# Minibinder substitutions against a GIY-YIG domain-containing protein

The target is a GIY-YIG domain-containing protein from Caulobacteraceae.

Target sequence: MARQIEIAGKSGNRYRYTALEEDRILPPAGANYVICKPTSQGVDVLYVGETDSLARTVWRDQLAKAKDVYGDDADVLTRLNVRSAVRLAEQDDLIEEHQPPMNAEARA

Starting minibinder: NDPYREVGPNFRVYDGDAEAALLDQLADYAREFRAYLSSPAGRALLSERDQRLNRRFLRFYARFLRQ

The predicted pose of the binder on its target:
Amino acid sequence: MARQIEIAGKSGNRYRYTALEEDRILPPAGANYVICKPTSQGVDVLYVGETDSLARTVWRDQLAKAKDVYGDDADVLTRLNVRSAVRLAEQDDLIEEHQPPMNAEARA
Amino acid sequence: NDPYREVGPNFRVYDGDAEAALLDQLADYAREFRAYLSSPAGRALLSERDQRLNRRFLRFYARFLRQ
Repeated sequence: MARQIEIAGKSGNRYRYTALEEDRILPPAGANYVICKPTSQGVDVLYVGETDSLARTVWRDQLAKAKDVYGDDADVLTRLNVRSAVRLAEQDDLIEEHQPPMNAEARA
Repeated sequence: NDPYREVGPNFRVYDGDAEAALLDQLADYAREFRAYLSSPAGRALLSERDQRLNRRFLRFYARFLRQ
């Protein structure tokens, strides 16, 4: 999968995401994250989330679920983002455009 | 200046040095948070939770740079 990818939301805004290298020290920083599968046209977006601290491991649970259901080539992209209000707005923008299957399940 | 390929209507792909990109992201994050803290108007855009959690980030970042 590409190291960095811009993903567009429903608004037309584009958000730059970076592949997460699991062996790096993860910063205790607010972040958006995307669970996805690579495609020839970019990615299939499976889940869009946000966290107060990327150092926490909640995104690992979603990645493991995605690998179990959608295949071992599922991966995670992250985007550091200071404000929780901005993280939630960007999350909603991506959910509206991409309709990720795992977000529909989680919202049930 | 950014090397990218448009690969679909919703996606652009960038190649680059991952370590340099991480360092740039951390620096940008720290600068942005400090900018919000620099004025009453900026602080009003942050919740108390945002301020508390991101002050913890600044301590991490300071230690990270000393390495």

All structures and effects described here are computed predictions, not measurements, and real binding may differ.

## The helices against the target's loops

The first design makes the substitution Leu26→His in the binder's first helix, where leucine rests against target Pro27. It is expected to leave affinity about where it was. Histidine contacts target Leu80 instead, so one contact may simply be replacing another. The starting design remains the current lead.

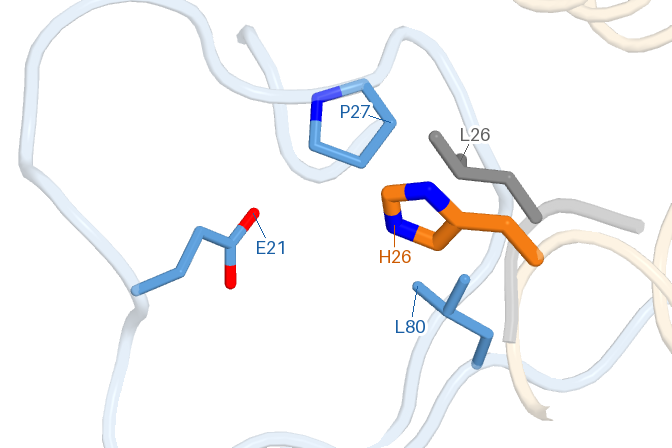
Leu26→His, with the old side chain in gray, the new one in orange, and target Glu21, Pro27 and Leu80 in blue. The close-ups each come from a single predicted structure, whose polar contacts are dashed; a bond that most other predictions lack is treated as absent in the text.

Phe60→Trp enlarges a ring in the binder's third helix that lies against target Ile25, Pro27 and Pro28. This design is predicted to bind far more tightly than the current lead. Tryptophan meets the same residues, and its broader ring plausibly covers their nonpolar surface better. Contacts also appear elsewhere, including binder Gln25 against target Leu80 and a hydrogen bond from the backbone of binder Gly16 to target Gln4. Trp60 is carried forward.

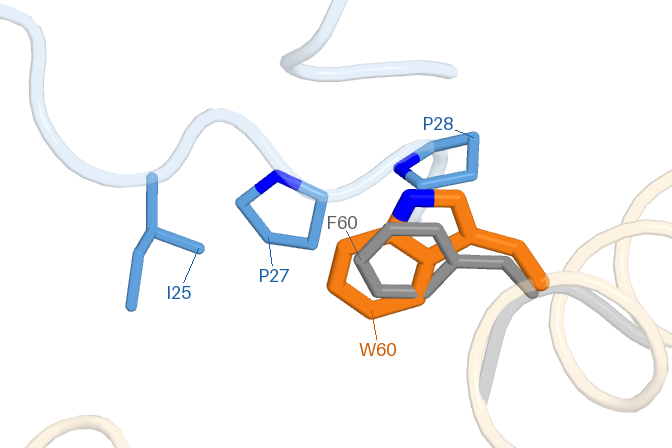
Phe60→Trp beside target Ile25, Pro27 and Pro28.

Asp50→Glu lengthens an acidic binder residue that touches target Arg83 and Ser84 and hydrogen-bonds to both the backbone and side chain of the serine. The modelled complex is about equally stable. Glutamate keeps only the bond to the Ser84 backbone, and binder Asn54 loses its bond to target Val82. This polar network seems to tolerate some rearrangement, but the current lead keeps Asp50.

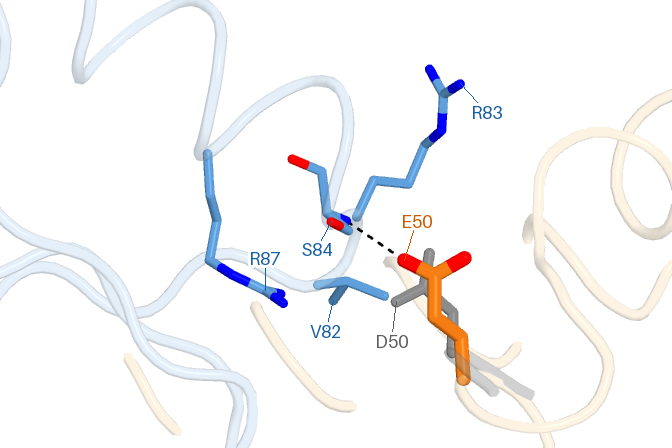
Asp50→Glu with target Val82, Arg83, Ser84 and Arg87.

Phe33→Trp adds bulk where the binder's first helix meets target Val82. Against the current lead, it loses heavily on predicted binding. Tryptophan still touches Val82, but the backbones of binder Leu45 and Gly16 lose their hydrogen bonds to target Arg83 and Gln4, respectively. The larger ring may be shifting how the binder sits. Phe33 stays.

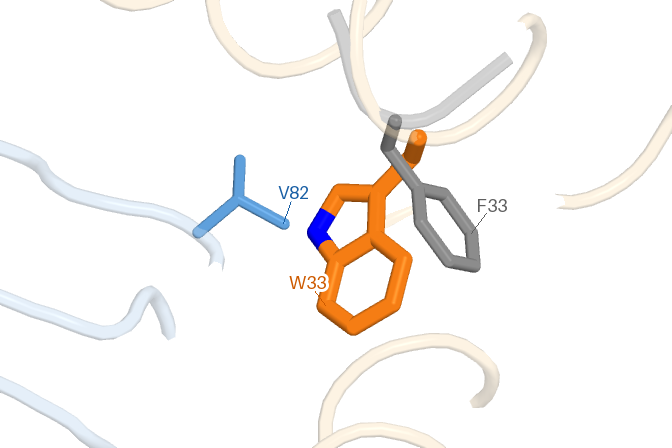
Phe33→Trp next to target Val82.

Asn54→Tyr replaces a small amide in the binder's third helix that hydrogen-bonds to the backbone of target Val82. The substitution is expected to lower affinity. Tyrosine finds no lasting partner, binder Leu46 and Asp50 come away from target Arg83, and Asp50 loses a hydrogen bond to target Ser84. The ring is probably too large to take over asparagine's role beside this loop, and it is not kept.

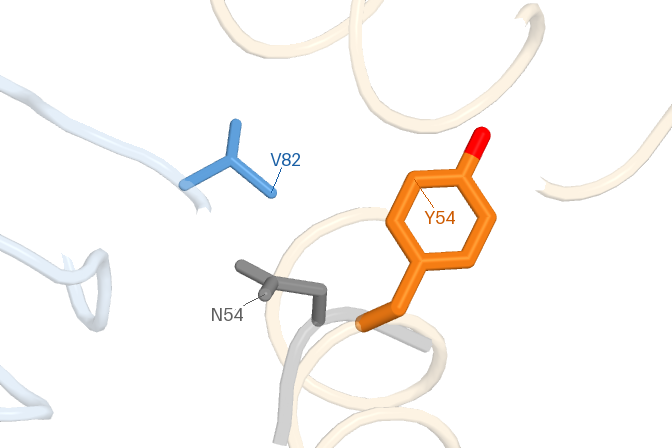
Asn54→Tyr shown with target Val82.

Phe57→Leu removes an aromatic ring from the binder where it lies over target Pro28 and Ala29. The prediction flags this design as far looser than the current lead. Leucine reaches the same residues, so the contacts alone do not explain the size of the drop. A flat ring may fit against the proline more fully than a smaller, branched side chain can. Phe57 is retained.

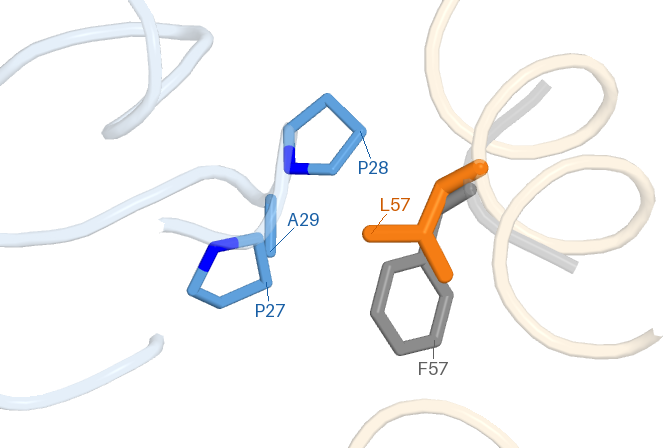
Phe57→Leu beside target Pro27, Pro28 and Ala29.

Leu53→Arg puts a positive charge at a binder position that touches target Asp52. Following the substitution, the complex is predicted to be about as stable as before. Arginine forms a salt bridge with Asp52 but also comes close to target Arg56, so attraction and repulsion may roughly cancel. The current lead is unchanged.

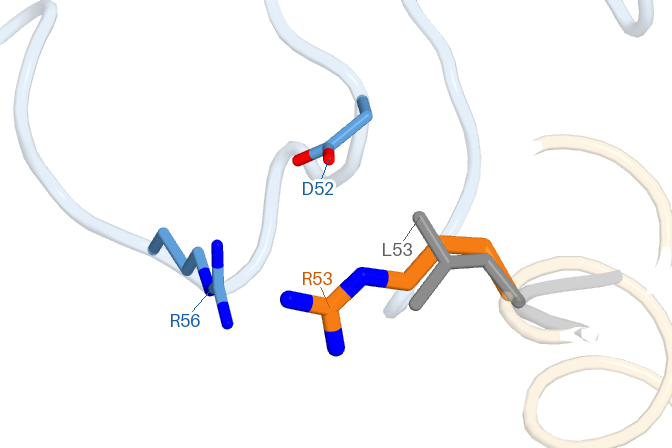
Leu53→Arg with target Asp52 and Arg56.

Leu26→Met alters the binder leucine that, in the current lead, contacts target Pro27 and Leu80. This design wins on predicted binding. Methionine keeps both partners and also reaches target Ile25. Its flexible, nonpolar chain probably spans this patch better than branched leucine or the more polar histidine. Farther away, binder Tyr4 gains contacts with target Gln4 and Ile5, while binder Val7 and Phe11 give up some packing. Met26 joins Trp60 in the current lead.

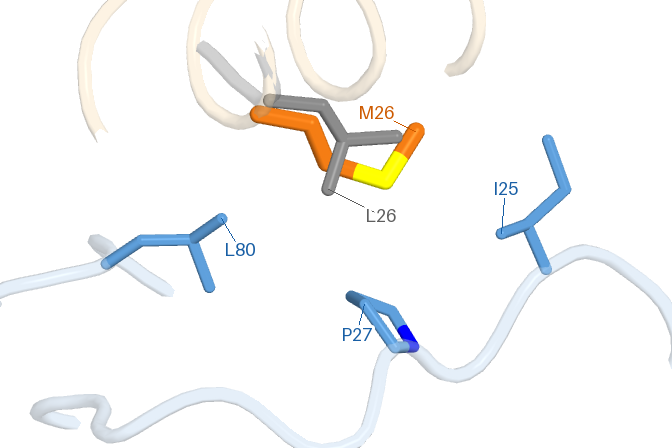
Leu26→Met beside target Ile25, Pro27 and Leu80.

Leu45→Asp introduces an acid in the binder's second helix, where leucine leans on target Arg83 and hydrogen-bonds to it through its own backbone. It is expected to lower affinity sharply. The variant cannot be placed reliably on the target, so its contacts are unknown. One possible reason is that this site needs nonpolar packing along the arginine side chain, which an opposite charge does not replace. Leu45 stays.

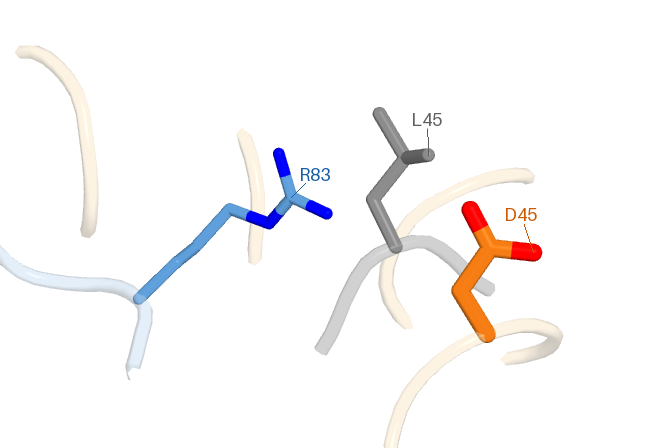
Leu45→Asp near target Arg83, with the variant superimposed on the earlier design's pose.

## The strand pairing and its flanking loops

Tyr4→Trp changes a binder loop residue that hydrogen-bonds to target Gln4 and lies across target Gln4, Ile5, Glu6 and Arg16. In predicted binding, the design is hard to distinguish from the current lead. Tryptophan preserves the packing without the hydrogen bond, which suggests that either ring serves here. Tyr4 is retained.

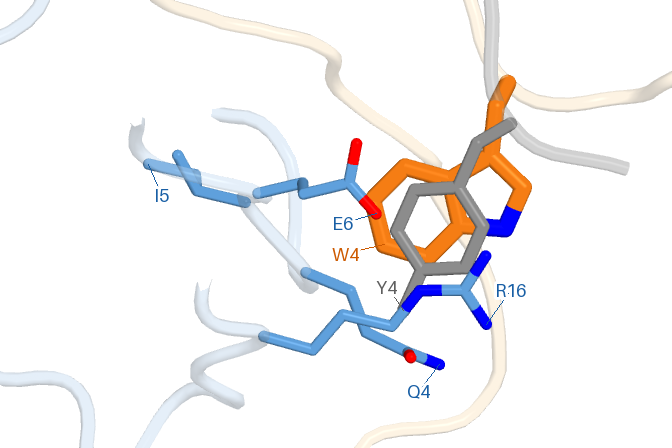
Binder Tyr4→Trp with target Gln4, Ile5, Glu6 and Arg16.

Val13→Ile adds a carbon to a side chain in the binder's second strand that touches target Ala2 and Ile5. The computed stability of the complex is about the same. Isoleucine has the same partners, and both of these beta-branched residues suit a strand. Nearby, binder Tyr14 gains contacts with target Glu6 and Arg16 as binder Tyr4 loses those with target Gln4 and Ile5, possibly an even exchange. Val13 stays.

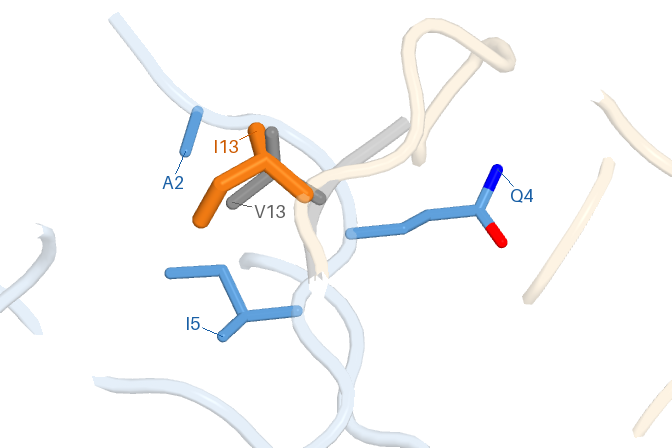
Val13→Ile beside target Ala2, Gln4 and Ile5.

Asp2→Glu extends the binder loop residue that forms a salt bridge with target Arg16. Against the current lead, it is predicted to tie on binding. Glutamate makes the same salt bridge, so charge appears to matter more than side-chain length here. The substitution is not carried forward.

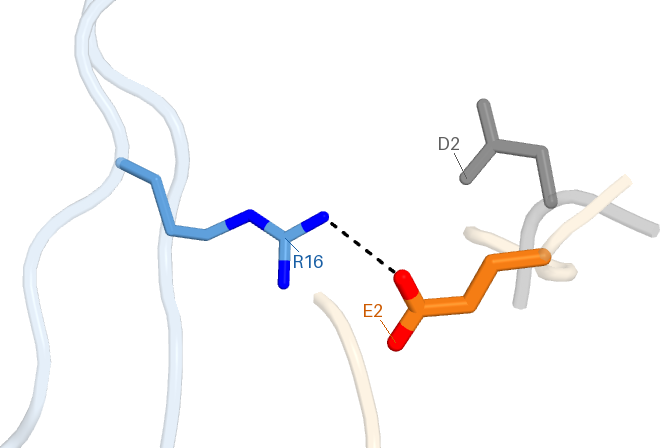
Asp2→Glu next to target Arg16.

Tyr14→Ala trims a binder strand residue that meets target Gln4 through both packing and a backbone-to-backbone hydrogen bond. It is expected to leave affinity intact. Alanine loses the packing but keeps the bond, and the backbone of binder Gly16 gains a bond to the same glutamine. This position probably contributes mainly through its backbone, which needs no ring. The current lead keeps Tyr14.

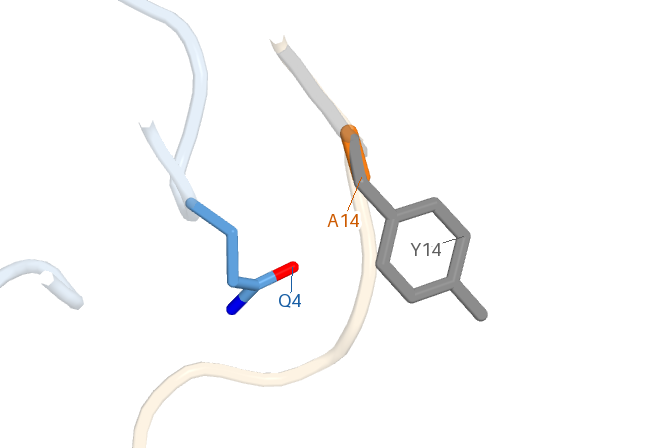
Tyr14→Ala shown with target Gln4.

## The first helix and the binder's loops

Tyr36→Leu swaps a ring for an aliphatic side chain where the binder's first helix contacts target Val82 and Arg83. The prediction puts this design level with the current lead. Leucine touches only Arg83, while binder Asp50 gains contact with target Ser84 and binder Leu46 slips off Arg83. The ring's contact with Val82 seems dispensable, though the current lead stays as it is.

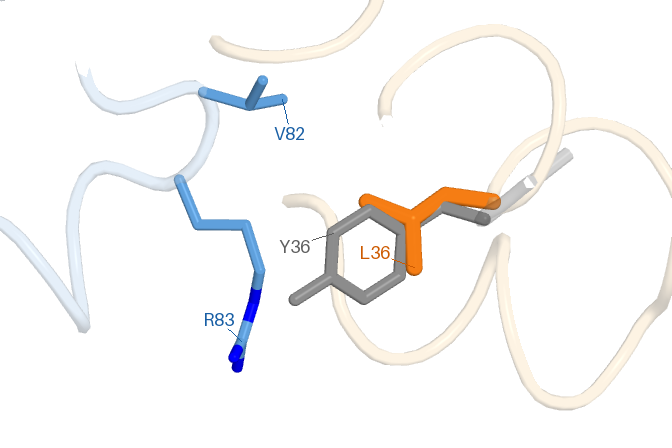
Tyr36→Leu beside target Val82 and Arg83.

Gln25→Ile replaces a binder amide that sits against target Leu80 and hydrogen-bonds to its backbone. Following the substitution, the modelled complex is less stable. Isoleucine still touches Leu80, but its side chain cannot form the hydrogen bond, which is the likely cost. Binder Tyr4 also loses contacts, but it does so in designs that tie as well. Gln25 is retained.

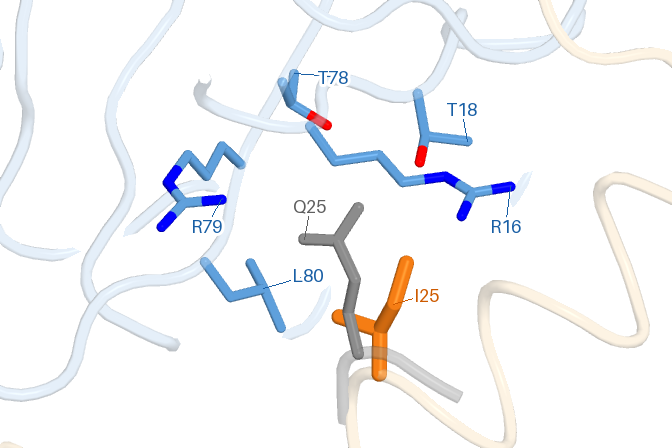
Gln25→Ile with target Arg16, Thr18, Thr78, Arg79 and Leu80.

Asp2→Tyr puts a neutral ring in place of the binder acid paired with target Arg16. Against the current lead, it loses on predicted binding. The salt bridge is gone, and tyrosine makes no consistent contact with the target. Together with the tie for glutamate, this points to negative charge as the useful feature. Asp2 stays.

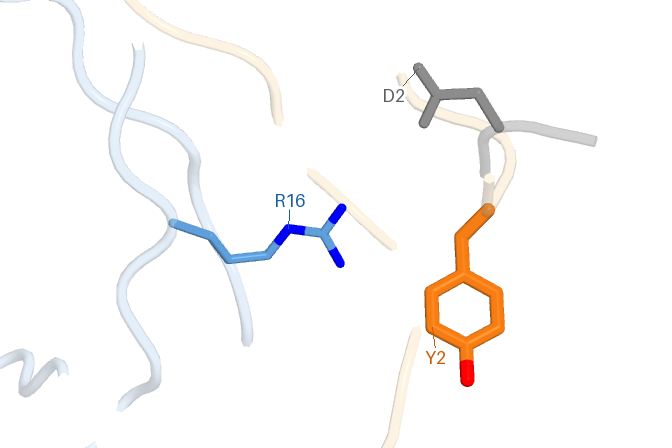
Asp2→Tyr shown with target Arg16.

Asp15→Glu lengthens a binder loop residue that only grazes target Ala2 and Arg3. Affinity is expected to be essentially unchanged. Glutamate just brushes target Gln4, and neither acid seems engaged enough for its length to matter. The current lead keeps Asp15.

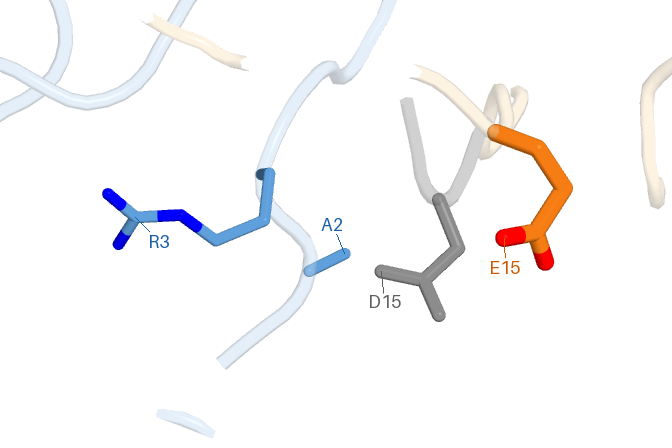
Asp15→Glu near target Ala2 and Arg3.

Tyr36→Lys places a positive charge where the binder's tyrosine rests on target Val82 and Arg83. The design is predicted to bind about as tightly as the current lead. Like leucine, lysine keeps only the Arg83 contact. Its hydrocarbon stem may supply the packing while its charged tip stays clear of the arginine. The substitution is not adopted.

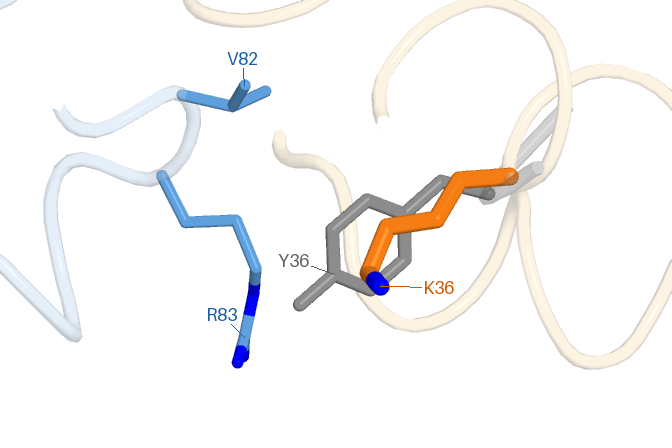
Tyr36→Lys beside target Val82 and Arg83.

## The whole interface

The best design overall carries Leu26→Met/Phe60→Trp. It is predicted to bind far better than the starting design, and its interface is modelled with confidence.

Final sequence: NDPYREVGPNFRVYDGDAEAALLDQMADYAREFRAYLSSPAGRALLSERDQRLNRRFLRWYARFLRQ

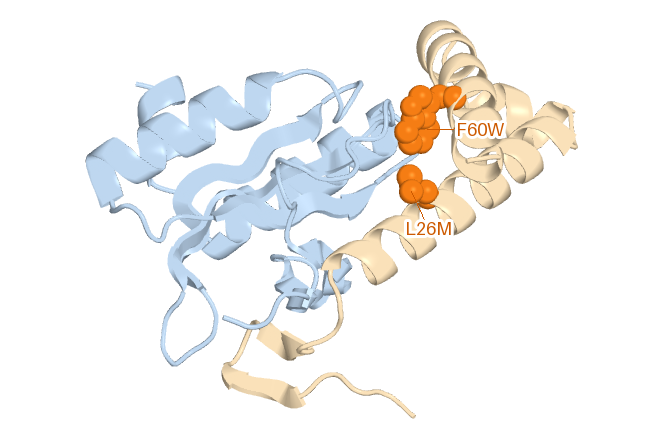
The final complex, with the target in pale blue, the binder in pale orange, and the side chains from Leu26→Met/Phe60→Trp as orange spheres.

The predictions favor generous nonpolar coverage of target Ile25, Pro27, Pro28, Ala29 and Leu80. On the binder, that means tryptophan at position 60, methionine at 26, and phenylalanine rather than leucine at 57.

Along target Leu80 to Ser84, they favor a close fit and hydrogen bonds to the backbone. Binder Phe33 and Leu45 supply packing, while the amides of Gln25 and Asn54 supply bonds. The substitutions to avoid are tryptophan at 33 and aspartate at 45 above all, followed by tyrosine at 54 and isoleucine at 25.

At the target's edge strand, binder Asn10, Arg12 and Tyr14 pair through their backbones with target Ala8, Glu6 and Gln4. Nearby, the predictions favor an acid of either length at binder position 2, facing target Arg16. Binder Phe11 and Tyr29 also make broad contacts with the target, though no design tests their importance. Binder positions 4, 13, 14, 15, 36, 50 and 53 accept the substitutions tried, with no clear gain or loss in predicted binding.